The target is a DUF4440 domain-containing protein from Actinomycetes: MPEVSTSDRAAVEAVVARFFAAFVSGPDAAERAADLRAVLLPQALVVRTAPADPAGPTTYDVEGFIAPRVALLASGTMTDFREWVVAGRTDLAGDIAQHWCTYAKSWHQDGAEVTGSGTKSIQLVRTADGWRISAVAWVDDPA

The starting binder is a nanobody, numbered sequentially along its chain: DVQLQASGGGSVQAGGSLRLSCVASQNISDPILAGWYRQVPGSQRERVALINPFGISYAGSVEGRFTISRDNAKNSIYLQMNNLKPEDSAVYYCRADYTKAYWGQGTQVTVSS

All structures and outcomes here are computed, and none has been tested by experiment.

The site includes a target helix carrying P68, R69, A71, L72 and L73, strand residues K105, W107 and Q109, and loop residues F23, M78, F81 and D110. At the start, binder I32 in CDR1 and N52 and P53 in CDR2 lie against the helix, with F54 beside them. In the binder's framework, Y37 hydrogen-bonds to target D110, while R47 forms a salt bridge with D110 and bonds to the Q109 backbone. The starting design is the first running best.

Round 1. In what direction, if any, would P53V/G55N move predicted binding?

Result: Downward. Binder P53 rests on target R69 and L72 and makes a backbone hydrogen bond to R69, while G55 grazes K105 and D140. The variant cannot be placed reliably, so its contacts are unknown. Replacing a rigid proline and a flexible glycine together may reshape the CDR2 turn.

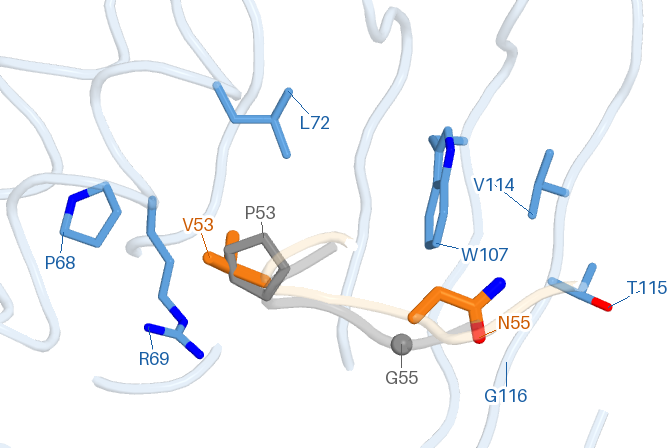
P53V/G55N near target P68, R69, L72 and W107, with old side chains gray, new ones orange and target residues blue. These views use one predicted model apiece and draw its polar contacts as dashes; some don't hold up in repeat predictions, and the text doesn't count them.

Round 2. Would D30I/I51V/S57G be a step backward for this binder?

Result: Yes, predicted binding worsens greatly. Binder D30 in CDR1 only brushes target Y60. In CDR2, S57 skims target V114 and I51 has no lasting contact. These slight contacts do not explain the loss, and the model finds no dependable pose for the variant.

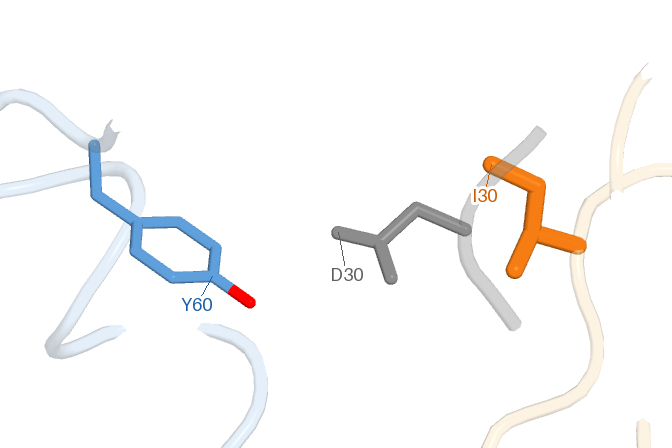
D30I with target Y60.

Round 3. Is the P53D/F54Q variant expected to keep, gain or lose binding?

Result: It is likely to lose a great deal. The ring of binder F54 nestles among target F23, R69, L72, L73, M78, F81 and W107, and its backbone hydrogen-bonds to K105. Glutamine is probably a poor filler for this largely hydrophobic pocket, though the new charge at 53 may share the blame. No trustworthy pose emerges.

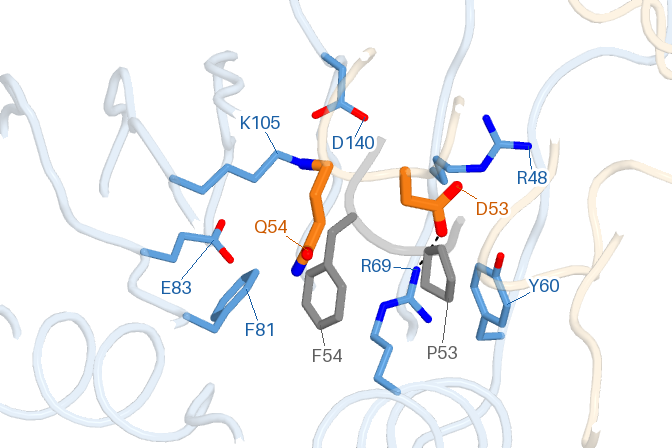
P53D/F54Q with target R69, F81, E83 and K105.

Round 4. Compared with the running best, does N52L/F54P improve predicted binding?

Result: No, it declines steeply, and the binder's position becomes uncertain. Binder N52 lies against target L72, which leucine could in principle also do. Proline at 54, however, removes the aromatic ring and constrains the backbone. That is the likelier cause, although the pair does not separate the effects.

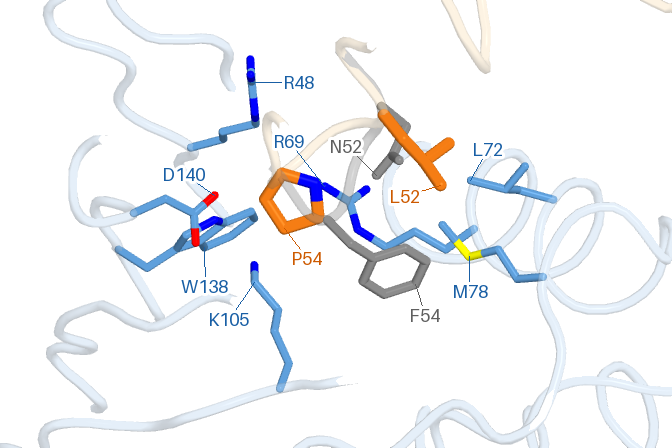
N52L/F54P laid onto the earlier design's pose, with target R69, L72, M78 and K105.

Round 5. Does D30T/P53T improve the binder's predicted affinity?

Result: No, it is about steady, and the running best stays. Binder T30 has no regular contact. T53 still leans on target R69 but gives up the L72 contact and the backbone hydrogen bond. Elsewhere in CDR2, L50 settles against target Q109 and I56 against A143, perhaps compensating. Proline is evidently not the only workable residue at 53.

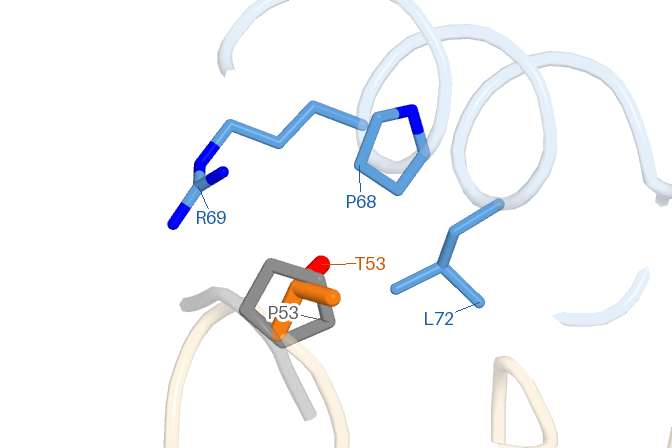
P53T with target P68, R69 and L72.

Round 6. Which way, if at all, would I51L/P53A/Y58L move predicted binding?

Result: Downward. Alanine offers less surface to target R69 and L72 than proline, and leucine replaces the binder ring that rests on target A143. I51 has no steady contact to lose. Reduced packing is a plausible cause, but there is no reliable pose to confirm it.

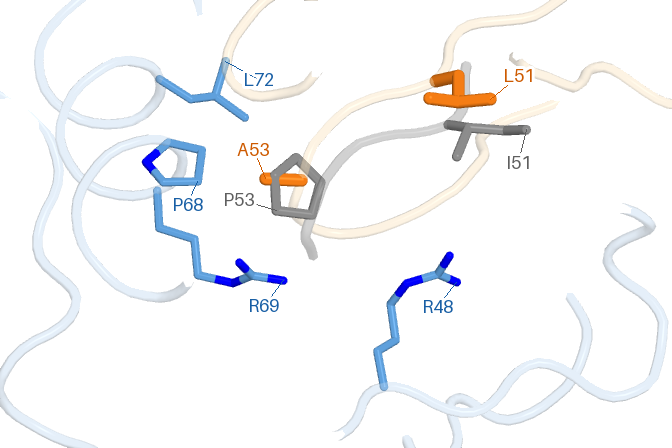
I51L/P53A with target R48, P68, R69 and L72.

Round 7. Would I32A/P53R set this binder back?

Result: Yes, by a wide margin in the prediction, which yields no settled pose. Binder I32 covers target P68, A71 and L72, a nonpolar patch that alanine is probably too short to span. Arginine at 53 would also bring positive charge close to target R69. Either could hurt.

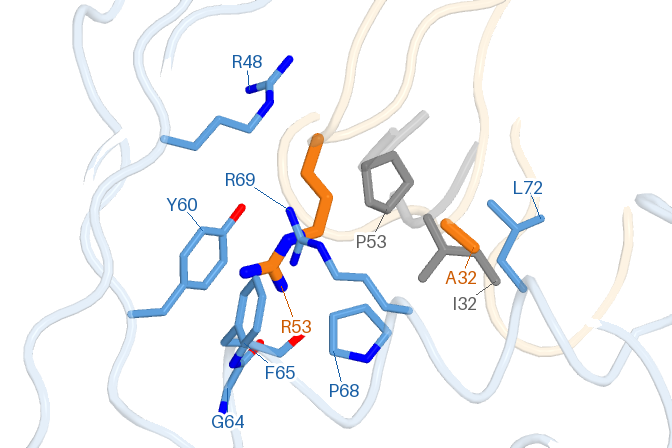
I32A/P53R laid onto the earlier design's pose, with target P68, R69 and L72.

Round 8. Should we expect I32W/S57Y to keep, gain or lose binding?

Result: It is likely to lose binding. Large rings replace binder I32, on the target helix, and S57, at the edge of target V114. The model cannot dock the variant with confidence. Together with round 7, this suggests that the helix patch suits a medium-sized side chain, though neither round changes I32 alone.

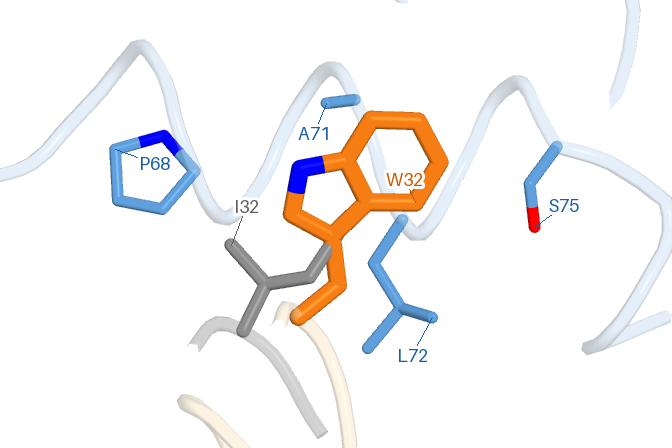
I32W with target P68, A71, L72 and S75.

Round 9. Against the running best, does the L33Q/P53F version show improved binding in the model?

Result: Yes, predicted binding improves, and this becomes the running best. Binder L33 in CDR1 only skims target L72, T77 and Q109. Glutamine packs against L72 and hydrogen-bonds to T77 and Q109, so its amide appears well matched to this partly polar spot. F53 loses the backbone bond to target R69 but covers P68 as well as R69 and L72. Binder L50 also comes to rest on target Q109. Either change could contribute to the gain.

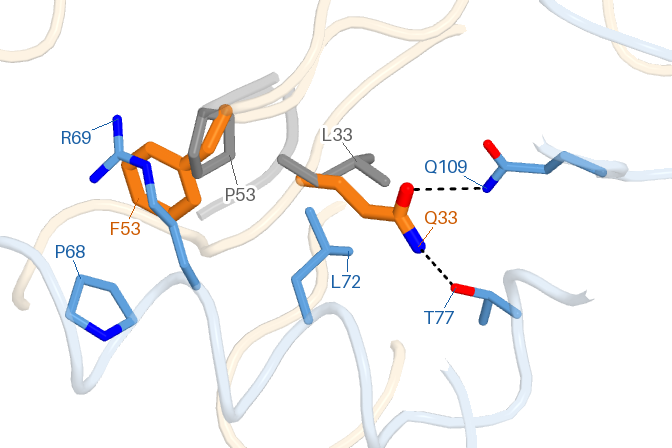
L33Q/P53F with target P68, R69, L72, T77 and Q109.

Round 10. Does I28N/D30V/F53P raise the predicted affinity?

Result: Yes, it rises, and these changes are carried forward with Q33. The restored proline gives up target P68 but recovers the backbone bond to R69. Binder R47 gains a bond to the target's Q109 backbone, as in the starting design, while S57 eases away from V114. CDR1 positions 28 and 30 make no steady contact before or after, so any effect of theirs is presumably indirect. The gain from round 9 evidently does not require keeping F53.

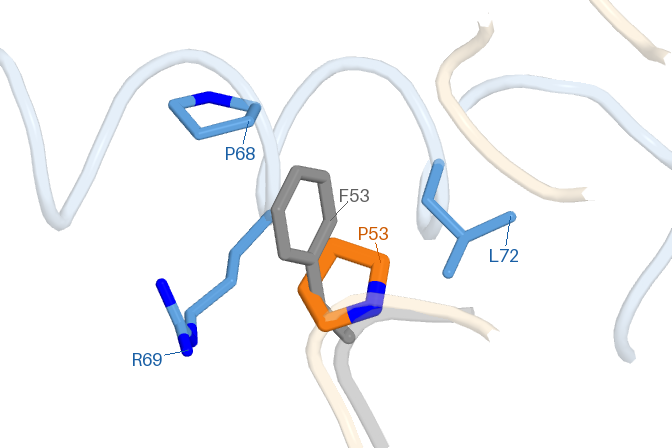
F53P with target P68, R69 and L72.

Round 11. In what direction, if any, would P53L/I56P/D97S shift modelled binding?

Result: Sharply downward, with no credible pose. The changes remove the proline against target R69 and L72, the isoleucine against target A143, and a CDR3 aspartate that just reaches target T77. Moving a proline from 53 to 56 may distort CDR2, which presents F54 to its pocket.

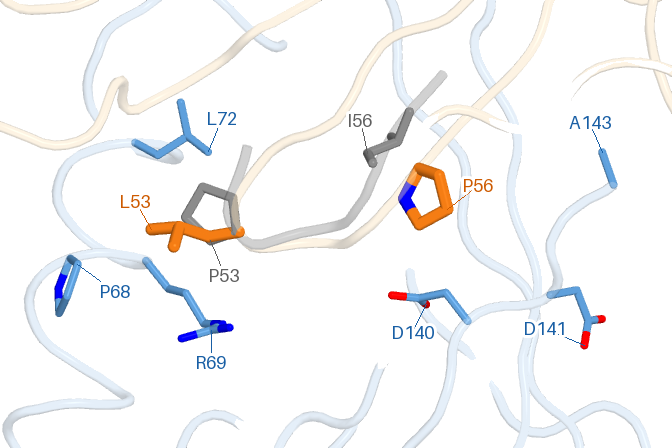
P53L/I56P with target R69, L72, D140 and A143.

Round 12. Would P53Y/R95H/D97T be a step backward?

Result: Yes, predicted binding is much worse. Binder Y53 lies on target P68 and R69, without proline's L72 contact or backbone bond. In CDR3, H95 and T97 lose the faint contacts that R95 makes with target T77 and D110 and that D97 makes with T77. Binder Q33 no longer bonds to T77, nor R47 to the Q109 backbone. Since phenylalanine is accepted at 53, ring size alone seems an unlikely explanation, and the CDR3 residues may help support the polar contacts.

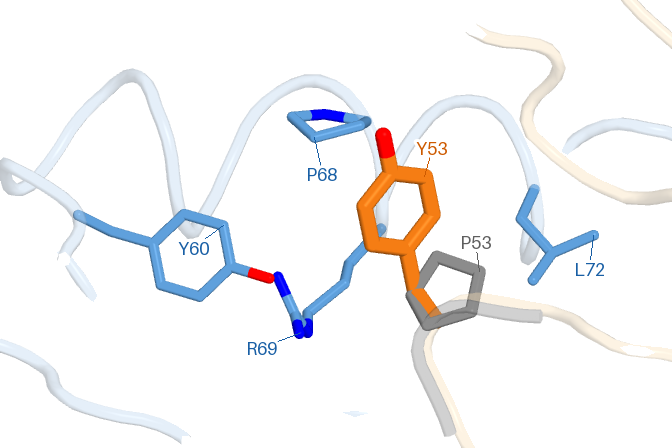
P53Y with target Y60, P68, R69 and L72.

Round 13. Is L50Q/D97N expected to keep, gain or lose binding?

Result: It is likely to lose heavily. Binder Q50 trades leucine's packing on target Q109 for a hydrogen bond, R47 gains packing on Q109, and N97 grazes T77 much as aspartate does. However, binder Q33 loses its bonds to target T77 and Q109. The new glutamine may compete with Q33, although losing the charge at 97 could also matter.

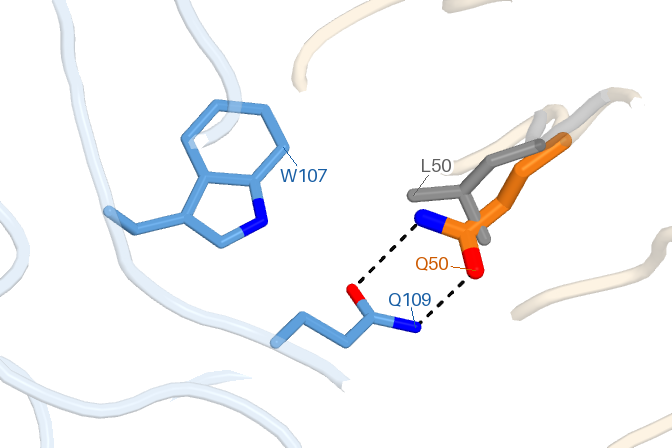
L50Q with target W107 and Q109.

Round 14. Compared with the running best, does Q33L/N52Q/S57R have better predicted binding?

Result: No, it falls a long way. Binder Q52 keeps target L72 and adds a hydrogen bond to Q109, while R57 packs on target V114 and bonds to the T115 backbone. But leucine at 33 cannot make glutamine's side-chain bonds and only brushes L72, T77 and Q109. Binder R47 loses its Q109 backbone bond, L50 leaves Q109, and Y58 leaves A143. The new contacts apparently fail to make up for those lost.

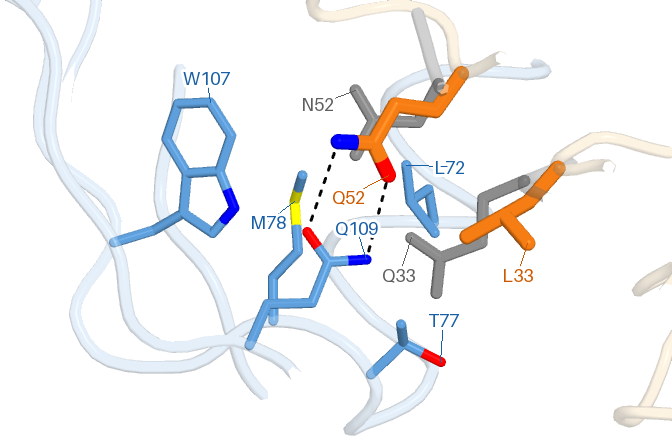
Q33L/N52Q with target L72, T77, W107 and Q109.

Round 15. Does P53Y/F54T improve the modelled affinity?

Result: No, it drops severely, and no convincing pose remains. Threonine is probably too small and polar to replace binder F54 among target F23, L73, F81 and W107, and the neighbouring tyrosine does not rescue it. This agrees with rounds 3 and 4, though each also changes a second residue.

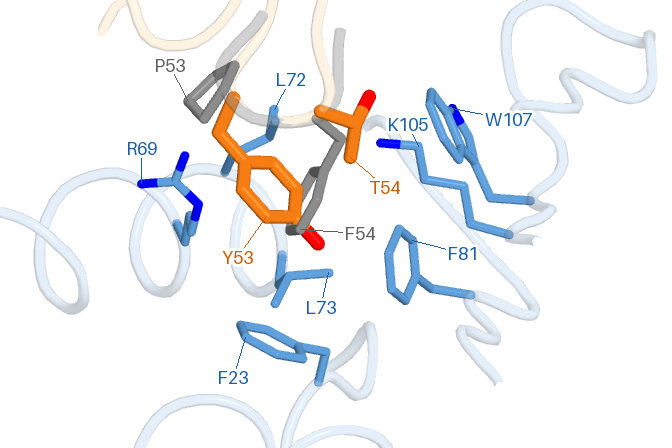
P53Y/F54T laid onto the earlier design's pose, with target F23, R69, L72, L73, F81 and W107.

Round 16. In what direction, if any, would L50R/P53K/I56V move predicted binding?

Result: Far downward, and the variant's placement is unresolved. Long cationic side chains replace binder L50 against target Q109 and P53 against target R69, while valine shortens the side chain facing A143. Repulsion from R69 would fit both this round and round 7, but remains an inference.

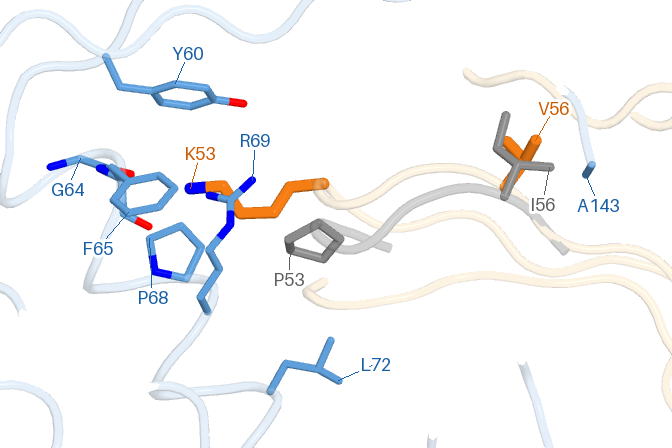
P53K/I56V laid onto the earlier design's pose, with target P68, R69, L72 and A143.

The best design overall comes from round 10 and differs from the start by I28N/D30V/L33Q: DVQLQASGGGSVQAGGSLRLSCVASQNNSVPIQAGWYRQVPGSQRERVALINPFGISYAGSVEGRFTISRDNAKNSIYLQMNNLKPEDSAVYYCRADYTKAYWGQGTQVTVSS

Its predicted binding is far better than the starting design's, with moderate confidence in the modelled interface.

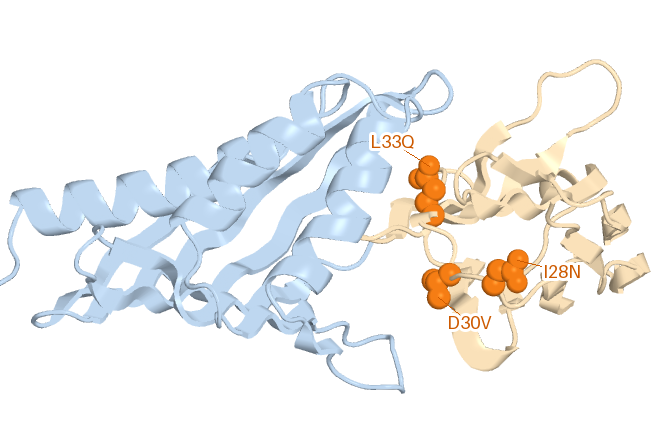
The whole final complex, with the target pale blue, the binder pale orange and side chains that differ from the start as orange spheres.

Every round changes several residues, so the advice rests on recurring patterns. The predictions favor phenylalanine at binder position 54 for the target's hydrophobic pocket, and a medium-sized nonpolar residue at 32 against target A71 and L72. At 53 they favor proline against R69 and L72, though threonine and phenylalanine are tolerated.

On the polar side, they favor glutamine at 33 bonding to target T77 and Q109, leucine at 50 resting on Q109, and framework Y37 and R47 engaging D110. Binder N52 adds packing on target L72, as I56 and Y58 do on A143.

They disfavor variants that remove the ring at 54, put a charge at 53, greatly resize 32 or replace D97, and those that gain a new hydrogen bond while giving up the bonds made by Q33.